Researcher: This site on the DUF2023 domain-containing protein from Aminomonas paucivorans mixes leucines and aromatic rings with charged and polar groups. A binder has to cover the greasy parts without leaving buried polar groups unpaired.

The target is: MQVFLHHVYEYLKGVRQLILHTTLTEHLCEMEARLRKEEIAYVAYPLGCSRVNLFFGNPLCVEVVRRIAKPNLTEWTEEEDFILGILLGYDKLQQCRRFLDFRERSRERLVG

The starting minibinder, 64 residues long, is: GLMEELYELLRREIAPLSGFAEVYMIATAAMTDFGEEHEEELSPEDYDEVREVFAQALSEHLSR

Structure prediction before any mutation:
Amino acid sequence: MQVFLHHVYEYLKGVRQLILHTTLTEHLCEMEARLRKEEIAYVAYPLGCSRVNLFFGNPLCVEVVRRIAKPNLTEWTEEEDFILGILLGYDKLQQCRRFLDFRERSRERLVG
Amino acid sequence: GLMEELYELLRREIAPLSGFAEVYMIATAAMTDFGEEHEEELSPEDYDEVREVFAQALSEHLSR
Repeated sequence: MQVFLHHVYEYLKGVRQLILHTTLTEHLCEMEARLRKEEIAYVAYPLGCSRVNLFFGNPLCVEVVRRIAKPNLTEWTEEEDFILGILLGYDKLQQCRRFLDFRERSRERLVG
Repeated sequence: GLMEELYELLRREIAPLSGFAEVYMIATAAMTDFGEEHEEELSPEDYDEVREVFAQALSEHLSR
């Protein structure tokens, strides 16, 4: 619970617009109840048999997650990876460079 | 210390992975487990450093 509460704090302070919290399935109901009380949008997806990935935050960010989410993590495209990285607020400049590098390698492979 | 342990845990868990979503989701699971396991040893202020170690491990891994 302390890690989850820290993530909620980050969102409420405006540090992040989208949070990903991974938790045990058995804790999900309690966390959902807290998010509903705070009026925070969320969506949850299974991660294996005992855990869930809980996305929460700005309703627009959550809706984007709903549109791009796939059950198999290896099936996410480079574009979807980039969108998620930007939404999660992780090192935006590195995300841009990584995306451009992937596009550059793909073009070189096609030409070569 | 605890932050060095977290860093090594994250590196180990994400080492075979290359996609951002997969790396982030697996790393987040490991970070959450670590925080709950060491909850009595971590102050509220320590969680900011936990997040920084998380970001460092991902940045180094994804930059290769």

Modeller: Every structure and outcome here is computed, not measured. Each step changes the best design so far; the substituted residues are always the binder's, and their contact partners are the target's.

Researcher: The first step is Thr28 to Ser in helix 2 and Ala55 to Phe in helix 3. Thr28 rests against target His21 and Thr22, while Ala55 grazes Tyr90. Would you expect this to destabilise the complex?

Modeller: No, it is predicted to be much more stable, and both substitutions are kept. Ser28 hydrogen-bonds to the backbone and side chain of target Thr22, Phe55 lies against Arg16 and Tyr90, and binder Tyr24 gains a hydrogen bond to Arg16. Better polar pairing, added burial or both may be responsible.

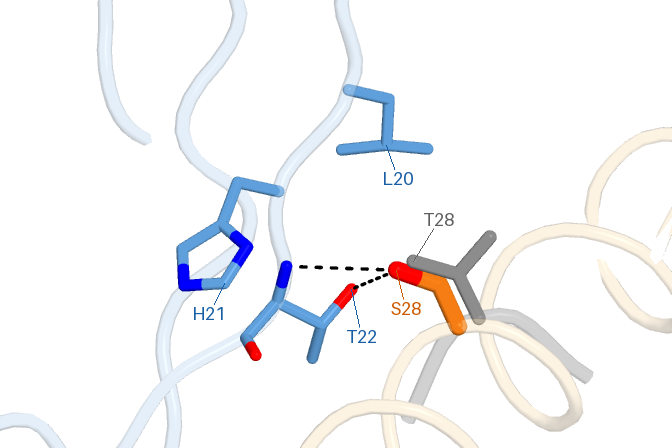
Thr28 to Ser, with the old side chain gray, the new one orange, and target Leu20, His21 and Thr22 blue. Only one of the repeated predictions is pictured each time, with dashes for its possible hydrogen bonds; the text follows the consensus of the predictions, so the two can differ.

Researcher: What is your verdict on Glu22 to Phe, Ala29 to Leu and Leu42 to Phe? In helix 2, Glu22 touches target Leu73, and Ala29 touches Thr22 and Arg51; loop residue Leu42 has no lasting partner.

Modeller: A large predicted hindrance. Phe22 shifts to target Thr74, Leu29 finds no new partner, and Phe42 stays uninvolved. Binder Met25 gains Leu47 but loses Leu20 and Trp76, so the added bulk may disturb neighbouring packing.

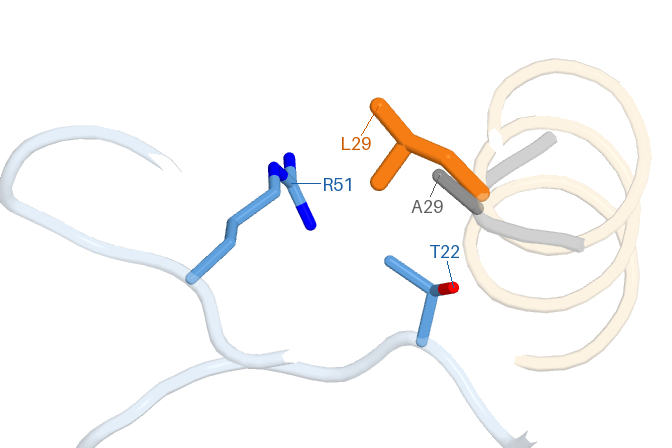
Ala29 to Leu, with target Thr22 and Arg51.

Researcher: Take Phe20 to Ile, Ala21 to Tyr and Ser59 to Asp. In helix 2, Phe20 nestles among target Asp81, Leu84, Gly85, Tyr90 and Gln95, and Ala21 meets Trp76. In helix 3, Ser59 hydrogen-bonds to Asp91 and Gln94. Is binding tightened or loosened?

Modeller: Loosened, by the look of the prediction. Ile20 loses target Leu84, Tyr90 and Gln95, and Asp59 loses the hydrogen bonds. Tyr21 reaches Leu20 and Trp76 while binder Met25 loses both, suggesting competition for one pocket.

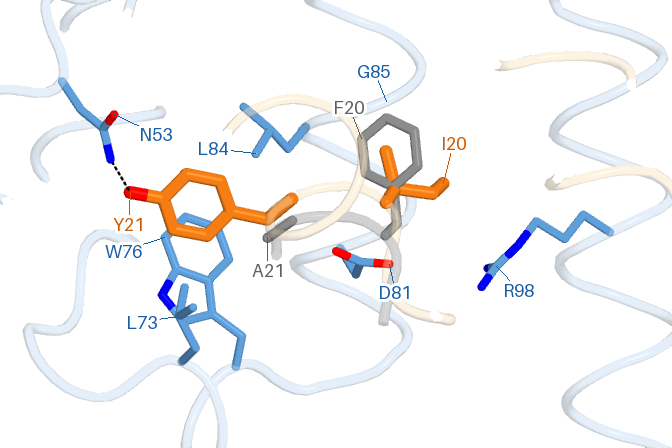
Phe20 to Ile and Ala21 to Tyr, with target residues including Trp76, Asp81 and Leu84.

Researcher: Would Ser28 to Thr, Phe55 to Ala and Ala57 to Val destabilise the complex? Ser28 bonds to target Thr22, Phe55 covers Arg16 and Tyr90, and Ala57 in helix 3 makes no regular contact.

Modeller: Yes, greatly, in the prediction. Thr28 loses the hydrogen bonds, Ala55 hardly reaches target Tyr90, and Val57 adds no contact. Undoing the first step is the likely cause.

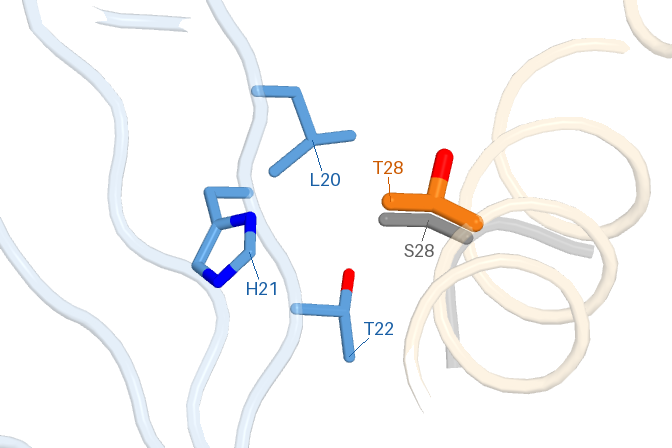
Ser28 to Thr, with target Leu20, His21 and Thr22.

Researcher: Are Ala21 to Lys and Ala29 to Gln a help, a hindrance or neither? Ala21 touches target Trp76 and bonds through its backbone to Asp81; Ala29 sits against Thr22 and Arg51.

Modeller: A hindrance, as modelled. Lys21 forms a salt bridge with target Asp81 and Gln29 hydrogen-bonds to Arg51, but binder Phe20 loses its backbone bond and packing with Asp81. The new pairs may not repay that loss and the cost of stripping water from lysine.

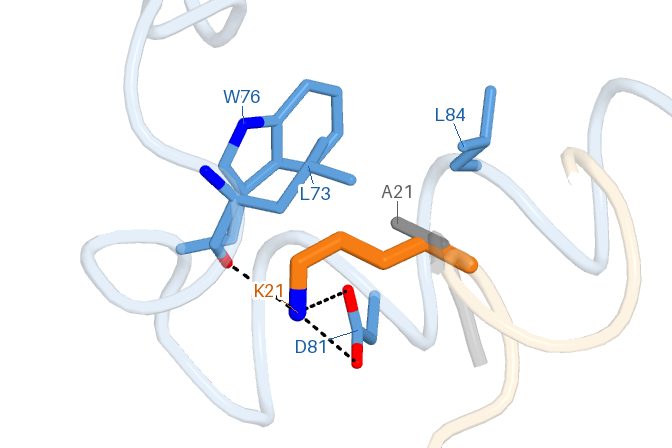
Ala21 to Lys, with target Leu73, Trp76, Asp81 and Leu84.

Researcher: With Tyr24 to Phe, Met31 to Phe and Ala57 to Val, is binding tighter or looser? In helix 2, Tyr24 touches target Leu20 and Leu88 and hydrogen-bonds to Arg16, while Met31 skims Val3 and His7. Ala57 has no partner.

Modeller: Looser, the prediction suggests. Phe31 settles against target Val3 and His7, and Phe24 keeps both leucines but lacks the hydroxyl for Arg16. Binder Asp48 also loses its hydrogen bond to His6. The polar losses may outweigh the extra packing.

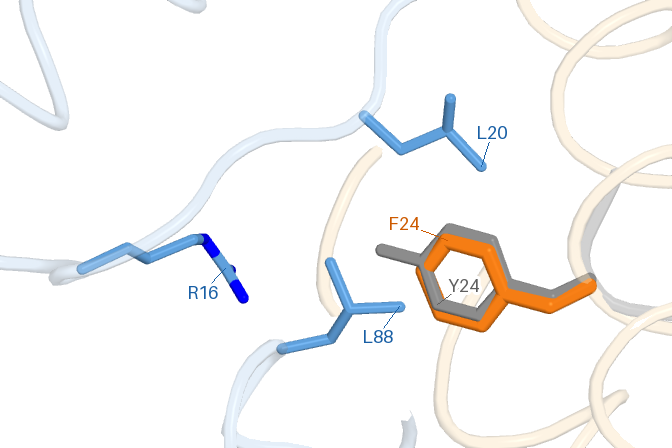
Tyr24 to Phe, with target Arg16, Leu20 and Leu88.

Researcher: Consider Ala21 to Tyr, Ser28 to Thr and Ser59 to Asn. Ala21 meets target Trp76, Ser28 bonds to Thr22, and Ser59 to Asp91 and Gln94. Would you expect destabilisation?

Modeller: Yes, a large loss is expected. Tyr21 again appears to crowd binder Met25 away from target Leu20 and Trp76. Thr28 gives up the bonds to Thr22, and Asn59 bonds to Gln94 only through its backbone. Any of these could contribute.

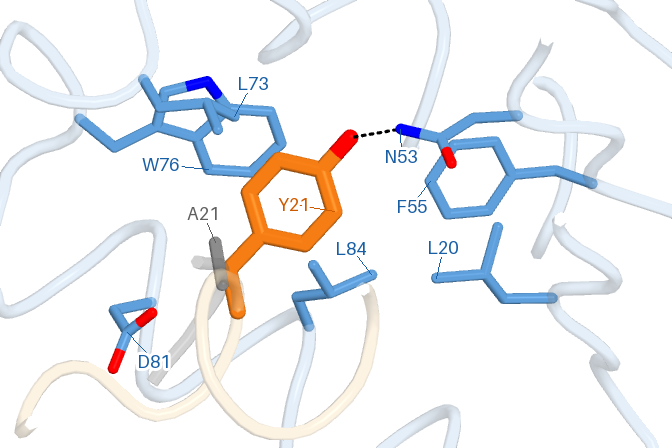
Ala21 to Tyr, with target residues including Leu20, Asn53 and Trp76.

Researcher: How do you judge Glu22 to Trp with Met25 to Glu? Glu22 touches target Leu73, and Met25, in helix 2, occupies the pocket formed by target Leu20, Asn53, Phe55, Leu73 and Trp76.

Modeller: A major hindrance to predicted binding. Trp22 moves to target Thr74. Glu25 hydrogen-bonds to Asn53 and touches Leu47 and Leu73, but loses the other pocket walls. A charge probably suits this largely nonpolar hollow poorly.

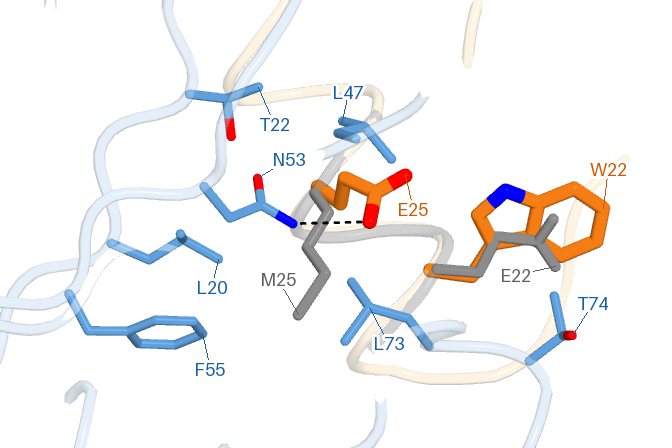
Met25 to Glu and Glu22 to Trp, with target residues including Asn53, Leu73 and Thr74.

Researcher: Do Met25 to Phe and Val50 to Ile tighten or loosen binding? Met25 sits in that same pocket, and Val50 in helix 3 has no persistent contact.

Modeller: They tighten it, as computed, and this becomes the best design so far. Phe25 keeps methionine's partners and adds target Leu47 and Leu84. Fuller packing plausibly helps here, although an indirect effect of Ile50, which also lacks a partner, cannot be excluded.

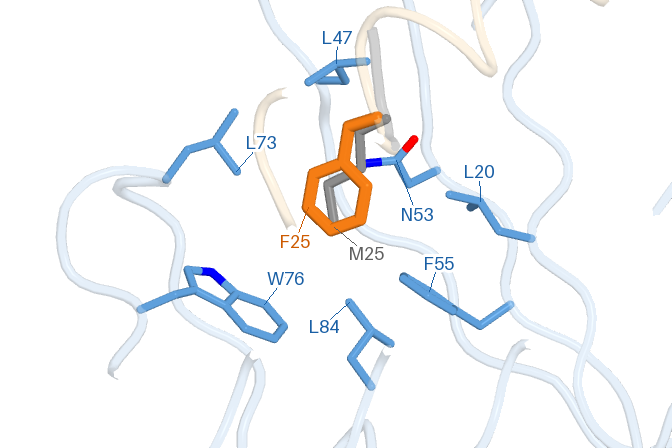
Met25 to Phe, with target residues including Leu20, Leu47, Trp76 and Leu84.

Researcher: Would Ala21 to Tyr with Phe25 to Met make the complex less stable? Ala21 touches target Trp76, beside the pocket that Phe25 fills.

Modeller: Yes, that is the prediction. Tyr21 enters the pocket and hydrogen-bonds to target Asn53, leaving Met25 with only Leu47 and Leu73. A ring supplied from position 21 seems a poor replacement.

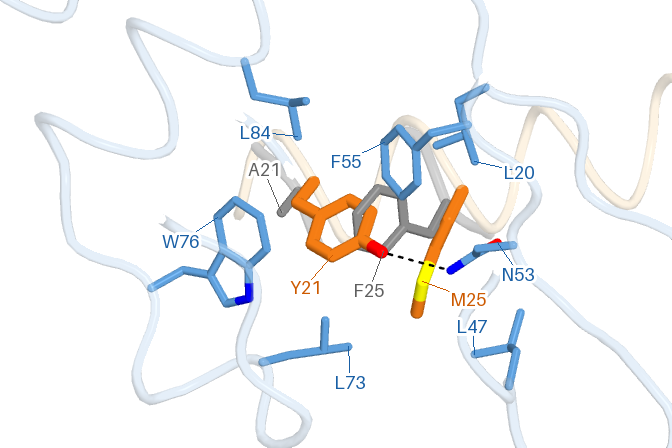
Phe25 to Met and Ala21 to Tyr, with target residues including Leu47, Asn53 and Leu73.

Researcher: Next come Phe25 to Tyr, Phe55 to Ile and Leu62 to Phe. Phe25 fills the pocket, binder Phe55 touches target Tyr90, and Leu62 in helix 3 meets Arg98, with a backbone hydrogen bond. Tightened or loosened?

Modeller: Greatly loosened, going by the model. Tyr25 loses target Trp76 and Leu84, and Ile55 only brushes Tyr90. Phe62 spreads over Tyr90, Gln94 and Arg98 but loses the backbone bond. The pocket may have trouble fitting a ring lengthened by a hydroxyl, though the effects cannot be separated.

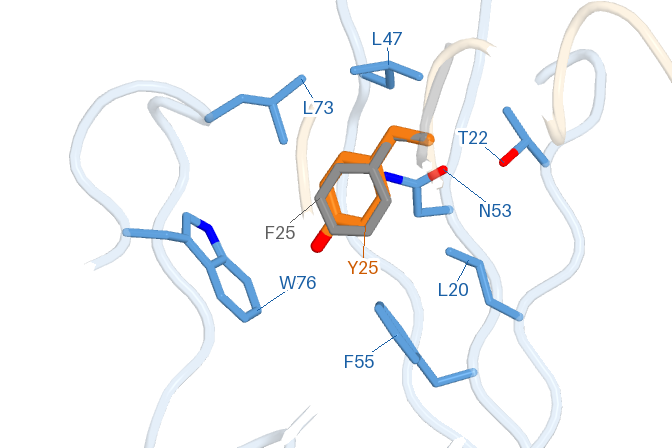
Phe25 to Tyr, with target residues including Leu20, Asn53 and Trp76.

Researcher: Would you expect Phe25 to Thr, Phe55 to Glu and Ser59 to Gln to destabilise the complex? The rings contact the pocket and target Tyr90 respectively, and Ser59 hydrogen-bonds to Gln94.

Modeller: No, it is predicted to be stabilised, and all three carry forward. Thr25 gives up most pocket contacts but touches target Leu73 and hydrogen-bonds to Asn53. Glu55 forms a salt bridge with Arg16 and a hydrogen bond with Tyr90, while Gln59 lies against Tyr90 and bonds to Gln94. Binder Tyr24 loses its Arg16 bond. Well-matched polar pairs may compensate for the lost packing, but threonine alone need not be better than phenylalanine.

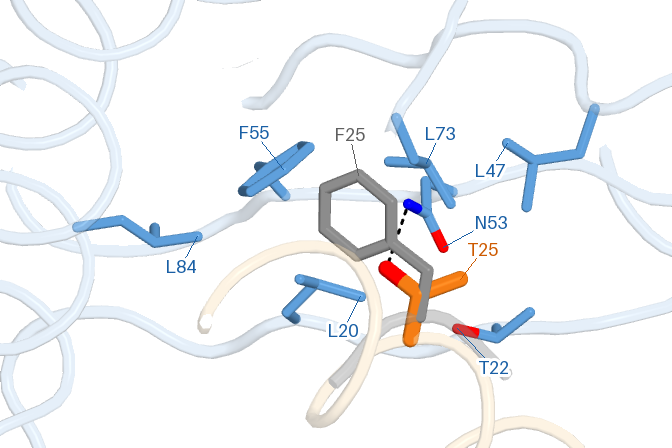
Phe25 to Thr, with target residues including Asn53 and Leu73.

Researcher: Could you give me your verdict on Phe54 to Tyr and Glu55 to Ser? Phe54, in helix 3, just reaches target Tyr90; Glu55 pairs with Arg16 and Tyr90.

Modeller: A large hindrance, as predicted binding goes. Tyr54 hydrogen-bonds to target Tyr90, but Ser55 keeps neither of glutamate's bonds, and binder Phe20 loses Leu84, Gly85 and Leu88. Both the missing salt bridge and the altered packing could matter.

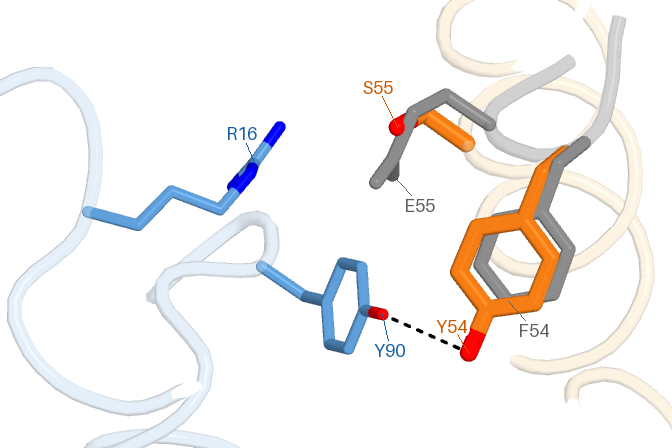
Glu55 to Ser and Phe54 to Tyr, with target Arg16 and Tyr90.

Researcher: With Glu22 to Lys and Phe54 to Trp, does binding tighten or loosen? Glu22 leans on target Leu73, and Phe54 grazes Tyr90.

Modeller: It loosens sharply in the model. The new side chains keep much the same contacts, so those do not explain it. Elsewhere, binder Ser18 loses its backbone bond to target Arg98, Phe20 loses Gln95 and Leu62 loses Tyr90, perhaps reflecting a shift in seating.

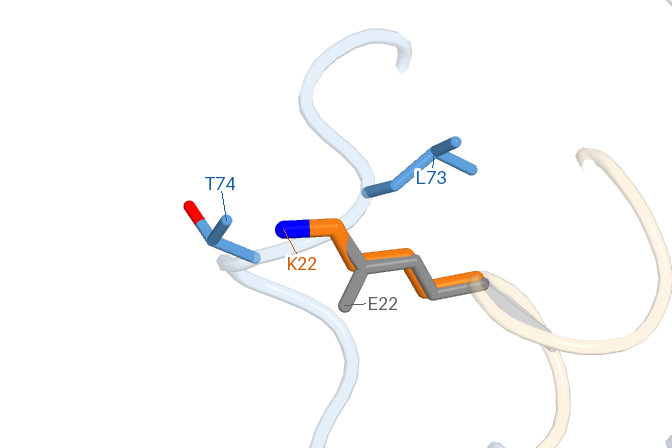
Glu22 to Lys, with target Leu73 and Thr74.

Researcher: Are Tyr47 to Glu and Leu58 to Lys, both in helix 3, likely to be destabilising? Tyr47 covers target Gln2, Val3 and His6, and Leu58 touches Tyr90.

Modeller: Yes, severely so in the prediction. The binder can no longer be placed reliably, so its contacts are unknown. Putting charges at two packing positions is a plausible cause.

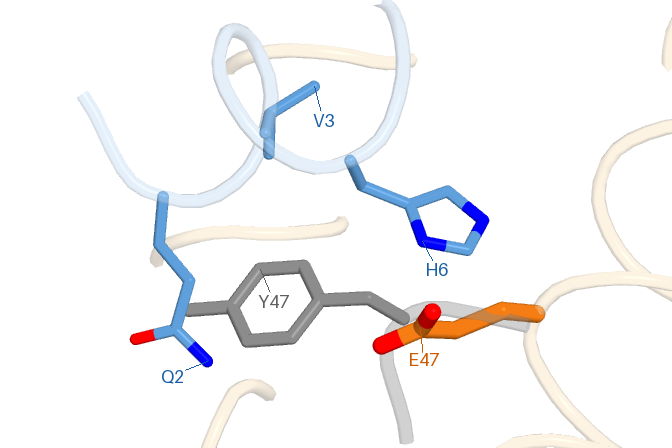
Tyr47 to Glu, with target Gln2, Val3 and His6.

Researcher: Do Tyr47 to Phe and Phe54 to Tyr help or hinder? Tyr47 has those same partners, and Phe54 has its light contact with target Tyr90.

Modeller: They hinder predicted binding greatly. Phe47 retains its partners, and Tyr54 hydrogen-bonds to target Tyr90. Binder Phe20 again loses Leu84 and Gly85, which casts suspicion on Tyr54, although the missing hydroxyl at position 47 may also count.

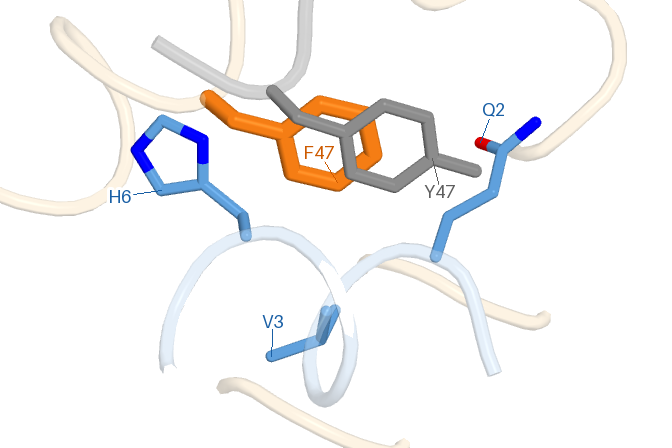
Tyr47 to Phe, with target Gln2, Val3 and His6.

Researcher: What about Ser18 to Asp, Ala29 to Lys and Leu62 to Ser? Loop residue Ser18 touches target Phe102 and bonds through its backbone to Arg98. Ala29 meets Thr22, and Leu62 covers Tyr90, Gln94 and Arg98. Tighter or looser?

Modeller: Much looser, by the computed result. Asp18 keeps the backbone bond but loses target Phe102, Ser62 retains only Gln94, and Lys29 sits close to target Arg51. Charge repulsion and lost packing probably combine.

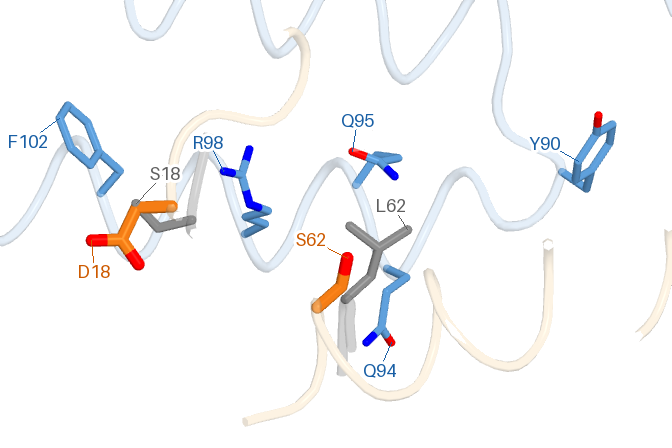
Leu62 to Ser and Ser18 to Asp, with target residues including Tyr90, Gln94, Arg98 and Phe102.

Researcher: Which design comes out best overall?

Modeller: The one carrying Met25 to Thr, Thr28 to Ser, Val50 to Ile, Ala55 to Glu and Ser59 to Gln. It is predicted to bind far better than the start, with a confidently modelled interface.

Its sequence is: GLMEELYELLRREIAPLSGFAEVYTIASAAMTDFGEEHEEELSPEDYDEIREVFEQALQEHLSR

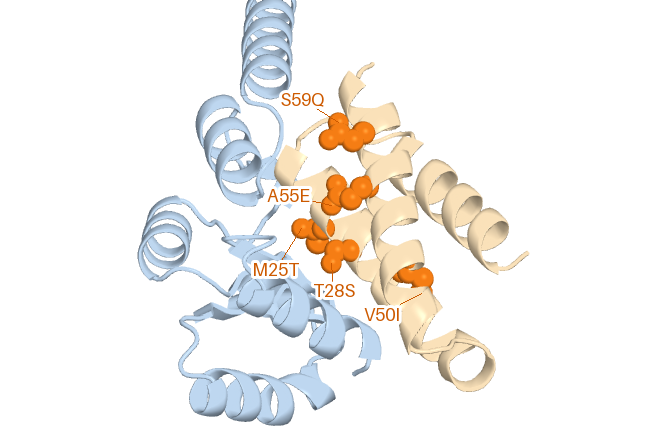
The whole final complex, with the target pale blue, the binder pale orange, and side chains that differ from the start as orange spheres.

Researcher: What does this target want from a binder?

Modeller: On binder helix 2, the predictions favor Phe20 and Tyr24 against the target's Leu88 and Tyr90 region, a small Ala21 beside Trp76, and backbone bonds to Asp81. Position 25 does well with an uncharged residue, either phenylalanine filling the pocket or threonine pairing with Asn53. Binder Ser28 and Thr32 hydrogen-bond to target Thr22, and binder Asp33 pairs with target Arg51.

On helix 3, they favor Tyr47 against the target's first helix, Leu58 and Leu62 against Tyr90, Glu55 paired with Arg16, and Gln59 bonded to Gln94.

They disfavor designs with bulky residues at binder positions 21, 22 or 29, tyrosine or tryptophan at 54, or charges at 25, 47 and 58. Because the substitutions come in groups, each preference is an inference, but new contacts often fail to pay when they disturb the packing of their neighbours.